# Side-chain replacements in an antibody Fv directed at NPr

The target was the phosphocarrier protein NPr: MTPEALDSPDETGPRRSATIANRRGLHARAAAKFVKLAATFDAQVIVGHRGTEVSGLSIMGLMMLAAAPGCCIDLRASGNQAEAVLDALCDLIDRKFDED

The starting Fv, with heavy (HC) and light (LC) chains each numbered sequentially, was: VH: QVQLVQSGAEVKKPGSSVKVSCKASGGNVDDDFLSWVRQAPGQGLEYLGEVLFVDGKPNYNKKFKGRVTITADKSTSTAYMELSSLRSEDTAVYYCARQYYSISRGQFDGFYWGQGTMVTVSS VL: DVVMTQSPLSLPVTLGQPASISCRSSQSLVGSEKYATLNWFQQRPGQSPRRLIYKTSNRDSGVPDRFSGSGSGTDFTLKISRVEAEDVGVYYCMQETLYSATFGQGTKLEIK

Predicted complex (target, then binder):
């Protein structure tokens, strides 16, 4: 008897949805804070917006998502600290990247 | 292969300004921060601030706010630190440092220092 | 503002013996508010600093395995299992956050 759903990579990785609320959105400095924070965890992060996915560890990638205030972005993670990195990143986003 | 080359030593009078350059070679600087750190003779390391090359916007240690200006020129991969209203206690070796971020490894892969620039402030 | 306090500030050690350097942060480096990493740097006489340890316990490339880092919360330690002559220099801890970096005062390691 094999619990197939627990071993599936796509179904075992945590995910979050977060709303961009800072006035400048995912601009260069906000993306840099996101990447700096994500890099402190033993985890990989993928960020999605409007059908495009980028590494959550790429400043340029995050900027190219063009996520404006009010947009929802999708976060997914894998690795030893996948839940912790998503909690931290959602907290950063909820604090408006500490810039408003 | 990553190198940071700083401008040469300077001797300055009190009240003047100094501008130190730091040219990064090797790799793409877009995702990197370049930091400035100083060390007075016989003393420890002191962080001055940093700049992100992609937007050219600095972040400063509050102690130096108003006297330090940090800038970057992405087209030449060169960062600058300017310190104004110099005093004798600003005599120090000024270092630039670059934290190289590897997107492929998902981590910072290195921390590189320039050779240092001696700035001497004397009458 | 975070203050990083090292002890001892001066550390004379006999060749081949272990050495231990302590670094204490005024604020916890664990938790949701200030996600920070603790790094260790070595500065040999007349040279630029060199990173030894990042993220508390990870050795940088080319750093001998006699160097190890540990710690959590506010208390961190750099250990040298057997001190060699080339280890003479000043050792700095550094906290790096999203917004700043803060060095400890430095610990001067000398061979007695």
């Amino acid at each position: 008897m094999t619990p197939e759903a627990l071993d599936s990579p796509d179904e075992t990785g945590p995910r979050r949805s977060a709303t961009i609320a800072n006035r400048r959105g995912l601009h260069a400095r906000a993306a840099a804070k996101f990447v700096k924070l994500a890099a402190t965890f033993d985890a990989q992060v993928i960020v999605g917006h409007r059908g495009t996915e980028v590494s959550g560890l790429s400043i340029m990638g995050l900027m190219m998502l063009a996520a404006a205030p009010g947009c929802c972005i999708d976060l997914r993670a894998s690795g030893n600290q996948a839940e912790a990195v998503l909690d931290a990143l959602c907290d950063l986003i909820d604090r408006k990247f500490d810039e408003d | 292969q990553v190198q940071l080359v700083q401008s040469g030593a300077e001797v300055k009078k009190p009240g003047s300004s100094v501008k130190v350059s730091c040219k990064a070679s090797g790799g793409n600087v877009d995702d990197d921060f370049l930091s400035w750190v100083r060390q007075a003779p016989g003393q420890g390391l002191e962080y001055l601030g940093e700049v992100l090359f992609v937007d050219g916007k600095p972040n400063y240690n509050k102690k130096f706010k108003g006297r330090v200006t940090i800038t970057a020129d992405k087209s030449t991969s060169t960062a600058y630190m300017e310190l104004s209203s110099l005093r004798s206690e600003d005599t120090a070796v000024y270092y630039c440092a670059r934290q190289y971020y590897s997107i492929s490894r998902g981590q910072f892969d290195g921390f590189y220092w320039g050779q240092g620039t001696m700035v001497t402030v004397s009458s | 503002d975070v203050v990083m306090t090292q002890s001892p500030l001066s550390l004379p050690v006999t060749l081949g013996q272990p050495a231990s350097i302590s670094c204490r942060s005024s604020q916890s480096l664990v938790g949701s508010e200030k996600y920070a990493t603790l790094n260790w740097f070595q500065q040999r006489p007349g040279q630029s600093p060199r990173r030894l340890i990042y993220k508390t316990s990870n050795r940088d490339s080319g750093v001998p395995d006699r160097f190890s880092g540990s710690g959590s919360g506010t208390d961190f330690t750099l250990k040298i299992s057997r001190v060699e002559a080339e280890d003479v220099g000043v050792y700095y801890c550094m906290q790096e956050t999203l917004y700043s970096a803060t060095f400890g005062q430095g610990t001067k390691l000398e061979i007695k």

All structures and binding outcomes described here were predicted by computation, and none was measured.

## CDR-H2 and the surrounding loops

The first trial introduced HC D55I and P58N into the template (the best design so far, initially the starting Fv), and the pair was predicted to be strongly affinity-reducing. HC Asp55 had rested against target Ala28, while HC Pro58 had grazed target Arg29. The variant could not be placed reliably on NPr and was dropped. Losing an acid near an arginine, or a proline that restrained the loop, might have been responsible.

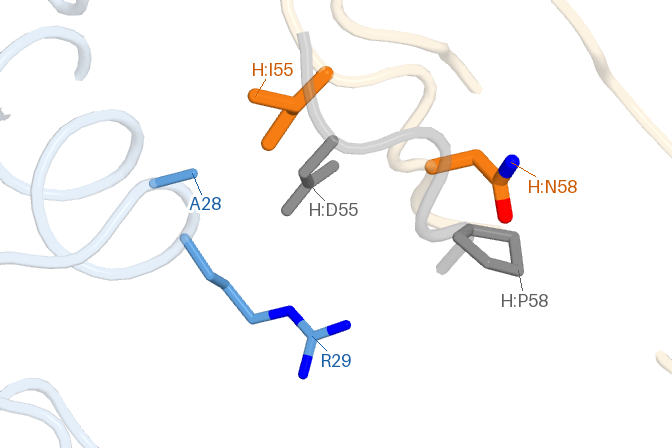
HC D55I and P58N are shown near target Ala28 and Arg29, with old side chains in gray, new ones in orange and target residues in blue. These views use one predicted model apiece and draw its polar contacts as dashes; only those that persist from model to model count as bonds in the text.

In simulations of the complex, the HC D55E and Y101A variant was predicted to bind less favorably than the template. HC Asp55 had contacted target Ala28, and HC Tyr101 had lain against target Leu57. Glutamate preserved the charge but lengthened the side chain, while alanine removed an aromatic ring. With no dependable model of the new complex, either could have explained the loss.

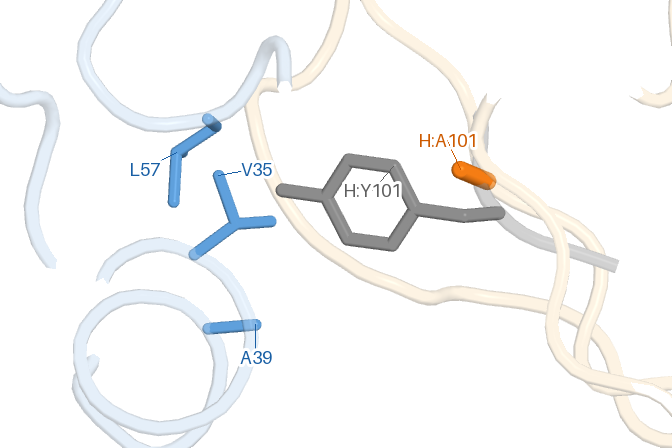
HC Y101A is shown with target Val35, Ala39 and Leu57.

In the third trial, HC D31F with V54I kept predicted binding steady. HC Asp31 had touched target Ile59 and hydrogen-bonded to its backbone, whereas phenylalanine spread across the hydrophobic patch of target Ile59, Met60 and Met63. HC Val54 had met target Met63, but in the shifted pose isoleucine met target Ala28. Elsewhere, HC Gln99 gained a hydrogen bond to target Lys36, while HC Tyr101, HC Phe108 and LC Tyr35 lost packing. Gains and losses may have cancelled, and the template was retained.

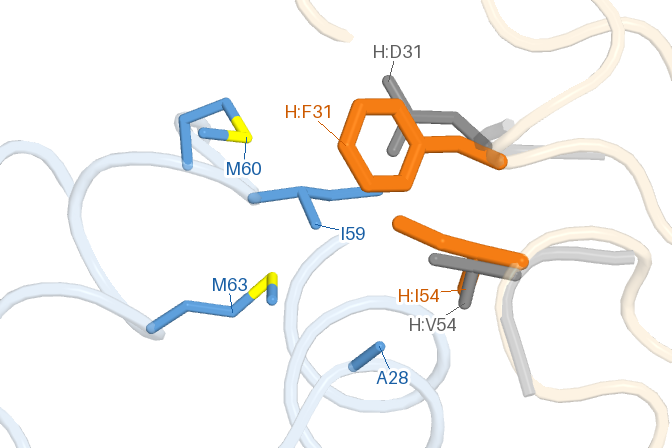
HC D31F and V54I are shown with target Ala28, Ile59, Met60 and Met63, with the old binder laid onto the new pose.

For the variant combining HC D55N and LC Y35K, the interface was predicted to bind far worse. LC Tyr35 had nestled against target Leu37, Phe41 and Ala88, a nonpolar surface that would ordinarily suit a ring better than a charged lysine. However, asparagine also removed the charge of HC Asp55, and no trustworthy pose emerged to help distinguish the effects.

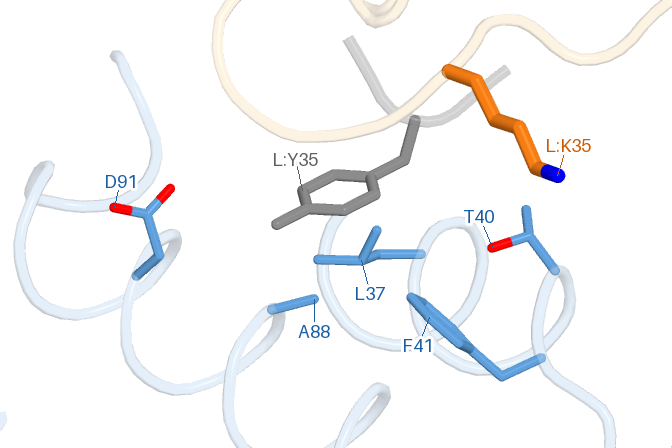
LC Y35K is shown with target Leu37, Phe41 and Ala88, with the variant laid onto the earlier design's pose.

## Contacts along the target helix bearing Lys36

The complex between NPr and the LC L98E variant was modelled to be about as tight as that of the template. LC Leu98 had contacted target Lys36 and Leu37. Glutamate kept only the lysine contact and brought its negative charge near target Asp98, yet neither change carried an evident net cost.

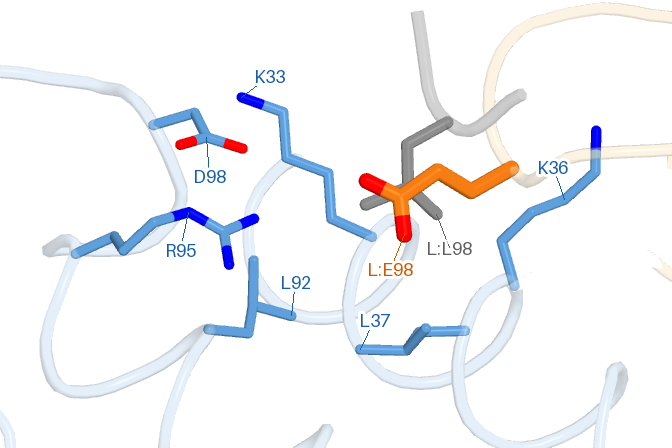
LC L98E is shown with target Lys33, Lys36, Leu37 and Asp98.

Once LC L98D was introduced instead, the Fv became neither a tighter nor a weaker binder in the predictions. The shorter acid merely brushed target Lys36, and LC Tyr99 lost its hydrogen bond to target Asp98. New heavy-chain contacts with target Ser55, Ile59 and Met60 may have compensated. The tolerance of both acids suggested that the leucine's packing was dispensable, although neither was carried forward.

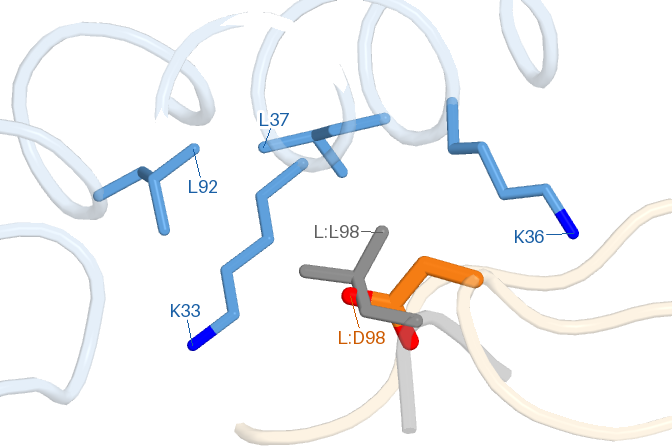
LC L98D is shown with target Lys33, Lys36, Leu37 and Leu92.

The HC L52Y mutant was classified by prediction as strongly affinity-reducing. HC Leu52 had sat against target Ala28, and with tyrosine no convincing bound arrangement was found. A plausible reading was that the space beside the helix could not accommodate a longer, rigid ring with a polar tip.

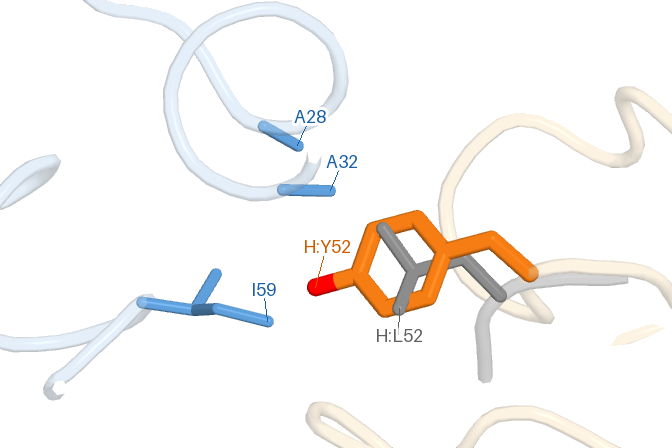
HC L52Y is shown with target Ala28, Ala32 and Ile59.

## The target surfaces around Ile59 and Asp98

In simulations, the variant carrying HC D31F and LC S32R was computed to bind far more favorably than the template, and it became the new template. HC Phe31 again exchanged the aspartate's backbone hydrogen bond for nonpolar contact with target Ile59, Met60 and Met63. LC Ser32 had skimmed target Arg95, and the arginine replacing it found no lasting partner. HC Leu52 gained contact with target Arg29 and Ala32, and HC Val54 with target Ala28, while HC Tyr101 and Phe108 ceased to pack against target Leu57 and Ala39, respectively.

Covering the hydrophobic patch offered an attractive explanation, but the same phenylalanine had brought no net gain alongside HC V54I. Since neither replacement was tested alone, the credit belonged to the pair.

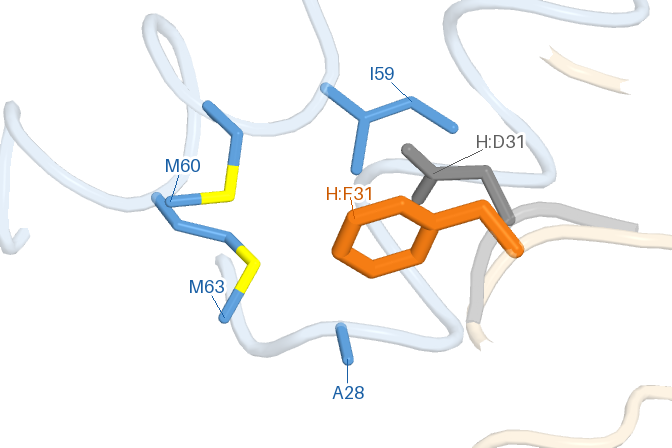
HC D31F is shown with target Ile59, Met60 and Met63, with the old binder laid onto the new pose.

In the next trial, LC Y99F lowered predicted binding. LC Tyr99 had lain against target Lys33 and Asp98 and hydrogen-bonded to the latter, whereas phenylalanine retained only the packing against the aspartate. Because the side chains differed by just a hydroxyl, that group appeared to matter, and tyrosine was kept.

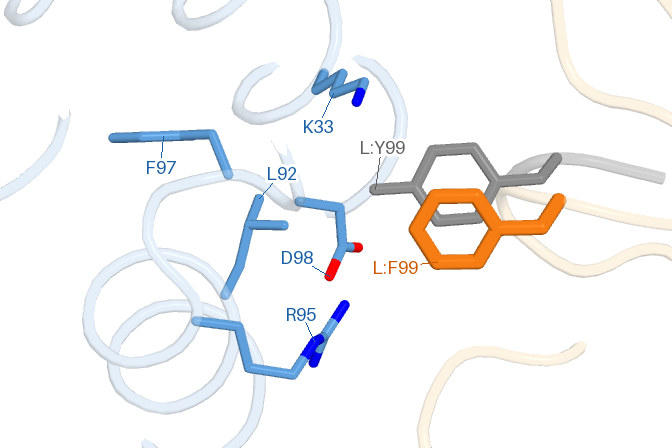
LC Y99F is shown with target Lys33, Phe97 and Asp98.

For the HC G106E variant, the interface was computed to bind better, and the replacement joined the template. Glycine had made only glancing contact with target Leu57 and Ser58. Glutamate reached this loop, resting against target Ser58 and forming a hydrogen bond with it. Supplying an acceptor for the serine probably outweighed the lost contact between HC Leu52 and target Ala32.

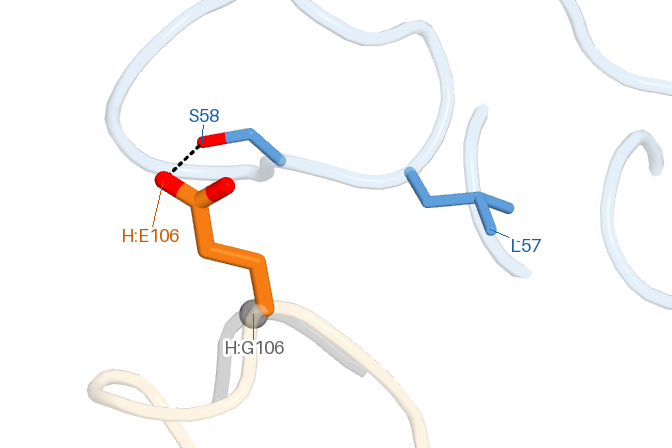
HC G106E is shown with target Leu57 and Ser58.

The complex between NPr and the HC Y101I variant was predicted to be far less tight than that of the template. By this stage, HC Tyr101 hydrogen-bonded to the backbone of target Leu57 and Ile59 and leaned on the latter. Isoleucine, shorter and lacking a hydroxyl, only grazed target Val35 and Lys36. HC Glu106 also lost its hold on target Ser58, and HC Gln99 its hydrogen bond to target Lys36, suggesting that the tyrosine helped to position much of CDR-H3.

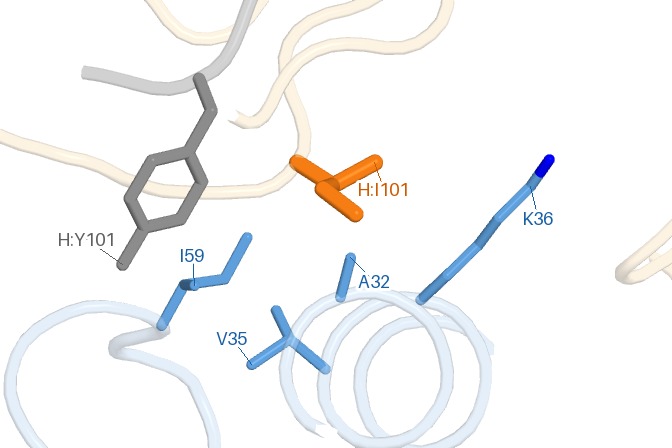
HC Y101I is shown with target Val35, Lys36 and Ile59, with the old binder laid onto the new pose.

## The light-chain loops CDR-L1 and CDR-L3

Once LC K34R was introduced, the Fv was expected to bind neither more tightly nor more weakly. Neither lysine nor arginine engaged NPr persistently, so an exchange that conserved the positive charge presumably had little to alter. The template kept its lysine.

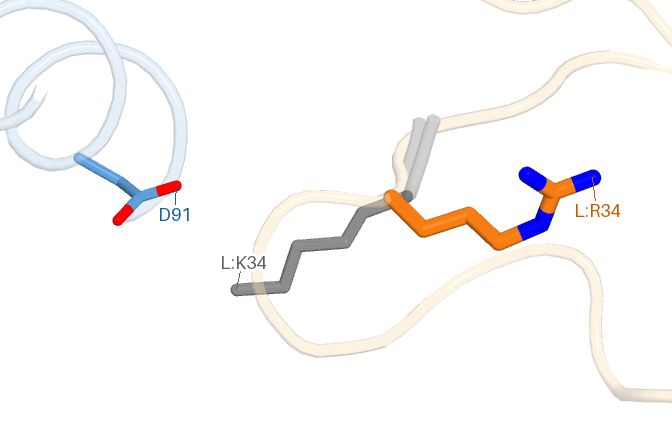
LC K34R is shown with target Asp91.

The LC E96Q mutant was classified as affinity-neutral in the predictions and was not adopted. LC Glu96 had formed a salt bridge with target Lys36, which glutamine scarcely reached, and HC Gln99 lost its hydrogen bond to the same lysine. New backbone hydrogen bonds, between LC Lys55 and target Phe41 and between LC Leu98 and target Lys36, may have offset these losses.

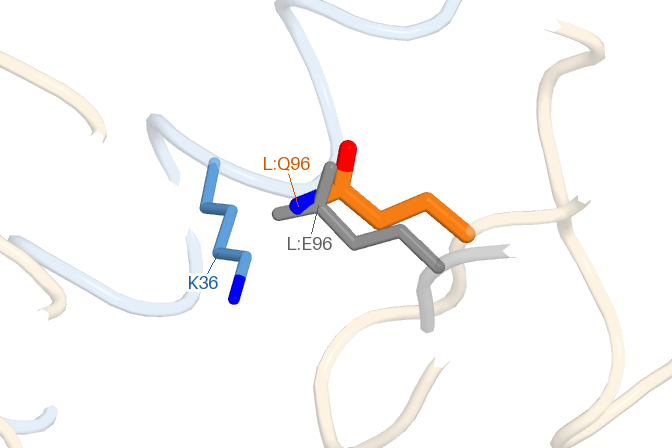
LC E96Q is shown with target Lys36.

In simulations of the complex, the LC L38Y variant was predicted to bind more favorably than the template and took its place. Neither leucine nor tyrosine made sustained contact with NPr, so direct interactions did not explain the gain. LC Lys55 acquired a hydrogen bond to the backbone of target Phe41, hinting at an indirect adjustment, but that bond had also appeared in the neutral LC E96Q variant.

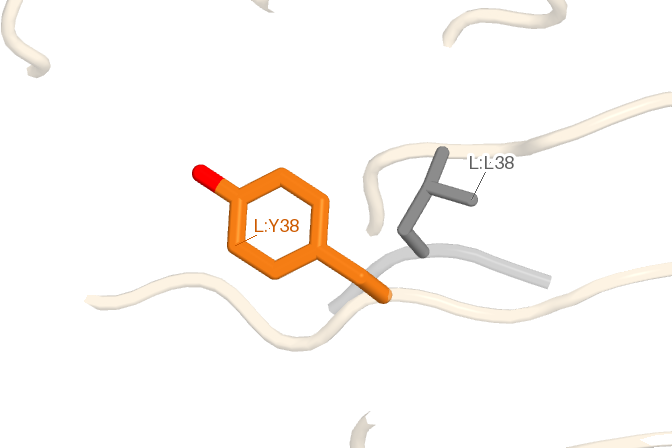
LC L38Y is shown, with no target residue close enough to be drawn.

## The heavy-chain loops CDR-H2 and CDR-H3

Here HC L52Q lowered predicted binding relative to the updated template. HC Leu52 had fitted against target Arg29 and Ala32, whereas glutamine only skirted these residues and target Lys33. New contacts elsewhere, including that of LC Arg32 with target Arg95, did not make up the difference. Together with the tyrosine result, this suggested that the site suited a nonpolar side chain of moderate size.

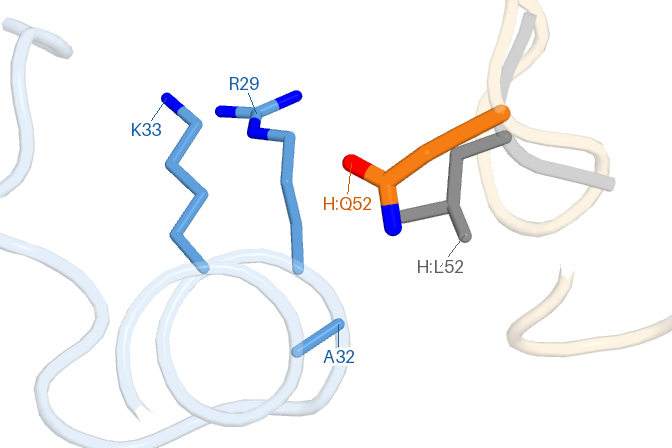
HC L52Q is shown with target Arg29, Ala32 and Lys33.

For the HC Y101E and F108Y variant, the interface was modelled to bind far worse. Glutamate lost the tyrosine's hydrogen bonds to the backbone of target Leu57 and Ile59 and hardly touched the latter. HC Phe108 had rested on target Val35 and Lys36, but its replacement held no stable contact. HC Glu106 again parted from target Ser58. The resemblance to HC Y101I pointed toward the loss of HC Tyr101, although this trial could not separate the replacements.

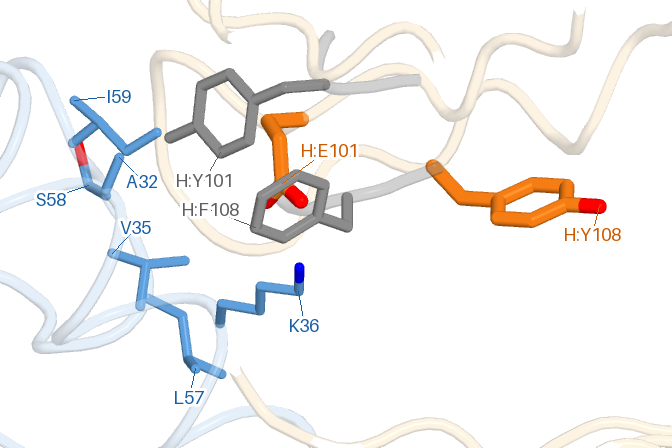
HC Y101E and F108Y are shown with target Val35, Lys36, Leu57, Ser58 and Ile59.

## The interface as a whole

The best design of the series carried HC D31F and G106E with LC S32R and L38Y. Its interface was modelled with confidence, and it was predicted to bind far better than the starting Fv.

Its sequence was: VH: QVQLVQSGAEVKKPGSSVKVSCKASGGNVDFDFLSWVRQAPGQGLEYLGEVLFVDGKPNYNKKFKGRVTITADKSTSTAYMELSSLRSEDTAVYYCARQYYSISREQFDGFYWGQGTMVTVSS VL: DVVMTQSPLSLPVTLGQPASISCRSSQSLVGREKYATYNWFQQRPGQSPRRLIYKTSNRDSGVPDRFSGSGSGTDFTLKISRVEAEDVGVYYCMQETLYSATFGQGTKLEIK

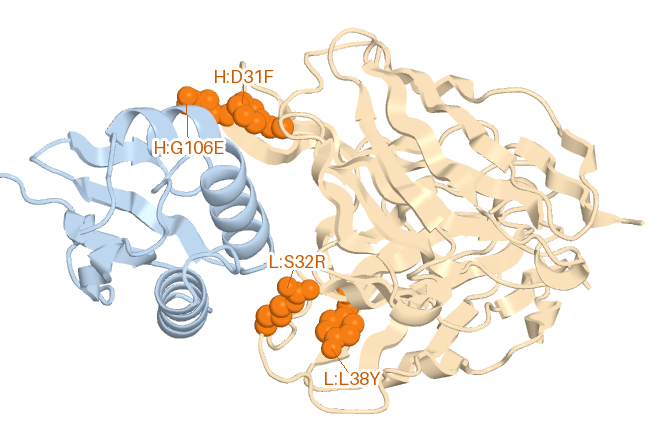
The whole final complex is shown with NPr in pale blue, the Fv in pale orange and the side chains that differ from the start as orange spheres.

Around target Leu57 to Met63, the predictions favored a tyrosine at HC 101 to bond with the backbone and a glutamate at HC 106 to reach target Ser58. A phenylalanine at HC 31 covered the adjoining hydrophobic patch, though its benefit was seen only together with LC Arg32, which lay against target Asp98 in the final model. Elsewhere they favored leucine at HC 52 against the target helix, a tyrosine hydroxyl at LC 99 for target Asp98, and tyrosine at LC 38 for reasons that remained unclear. Target Lys36 was held by HC Phe33, Glu50, Gln99 and Phe108 and by LC Glu96, although the light-chain acid could be neutralized without evident cost, and LC 34 and 98 also tolerated change.

The predictions disfavored removing the ring and hydroxyl of HC Tyr101, placing a bulky or polar residue at HC 52, and deleting the hydroxyl of LC Tyr99. More tentatively, since they were changed only in pairs, the results supported keeping HC Asp55, which ultimately formed a salt bridge with target Arg29, and the aromatic LC Tyr35 against target Leu37, Phe41 and Ala88.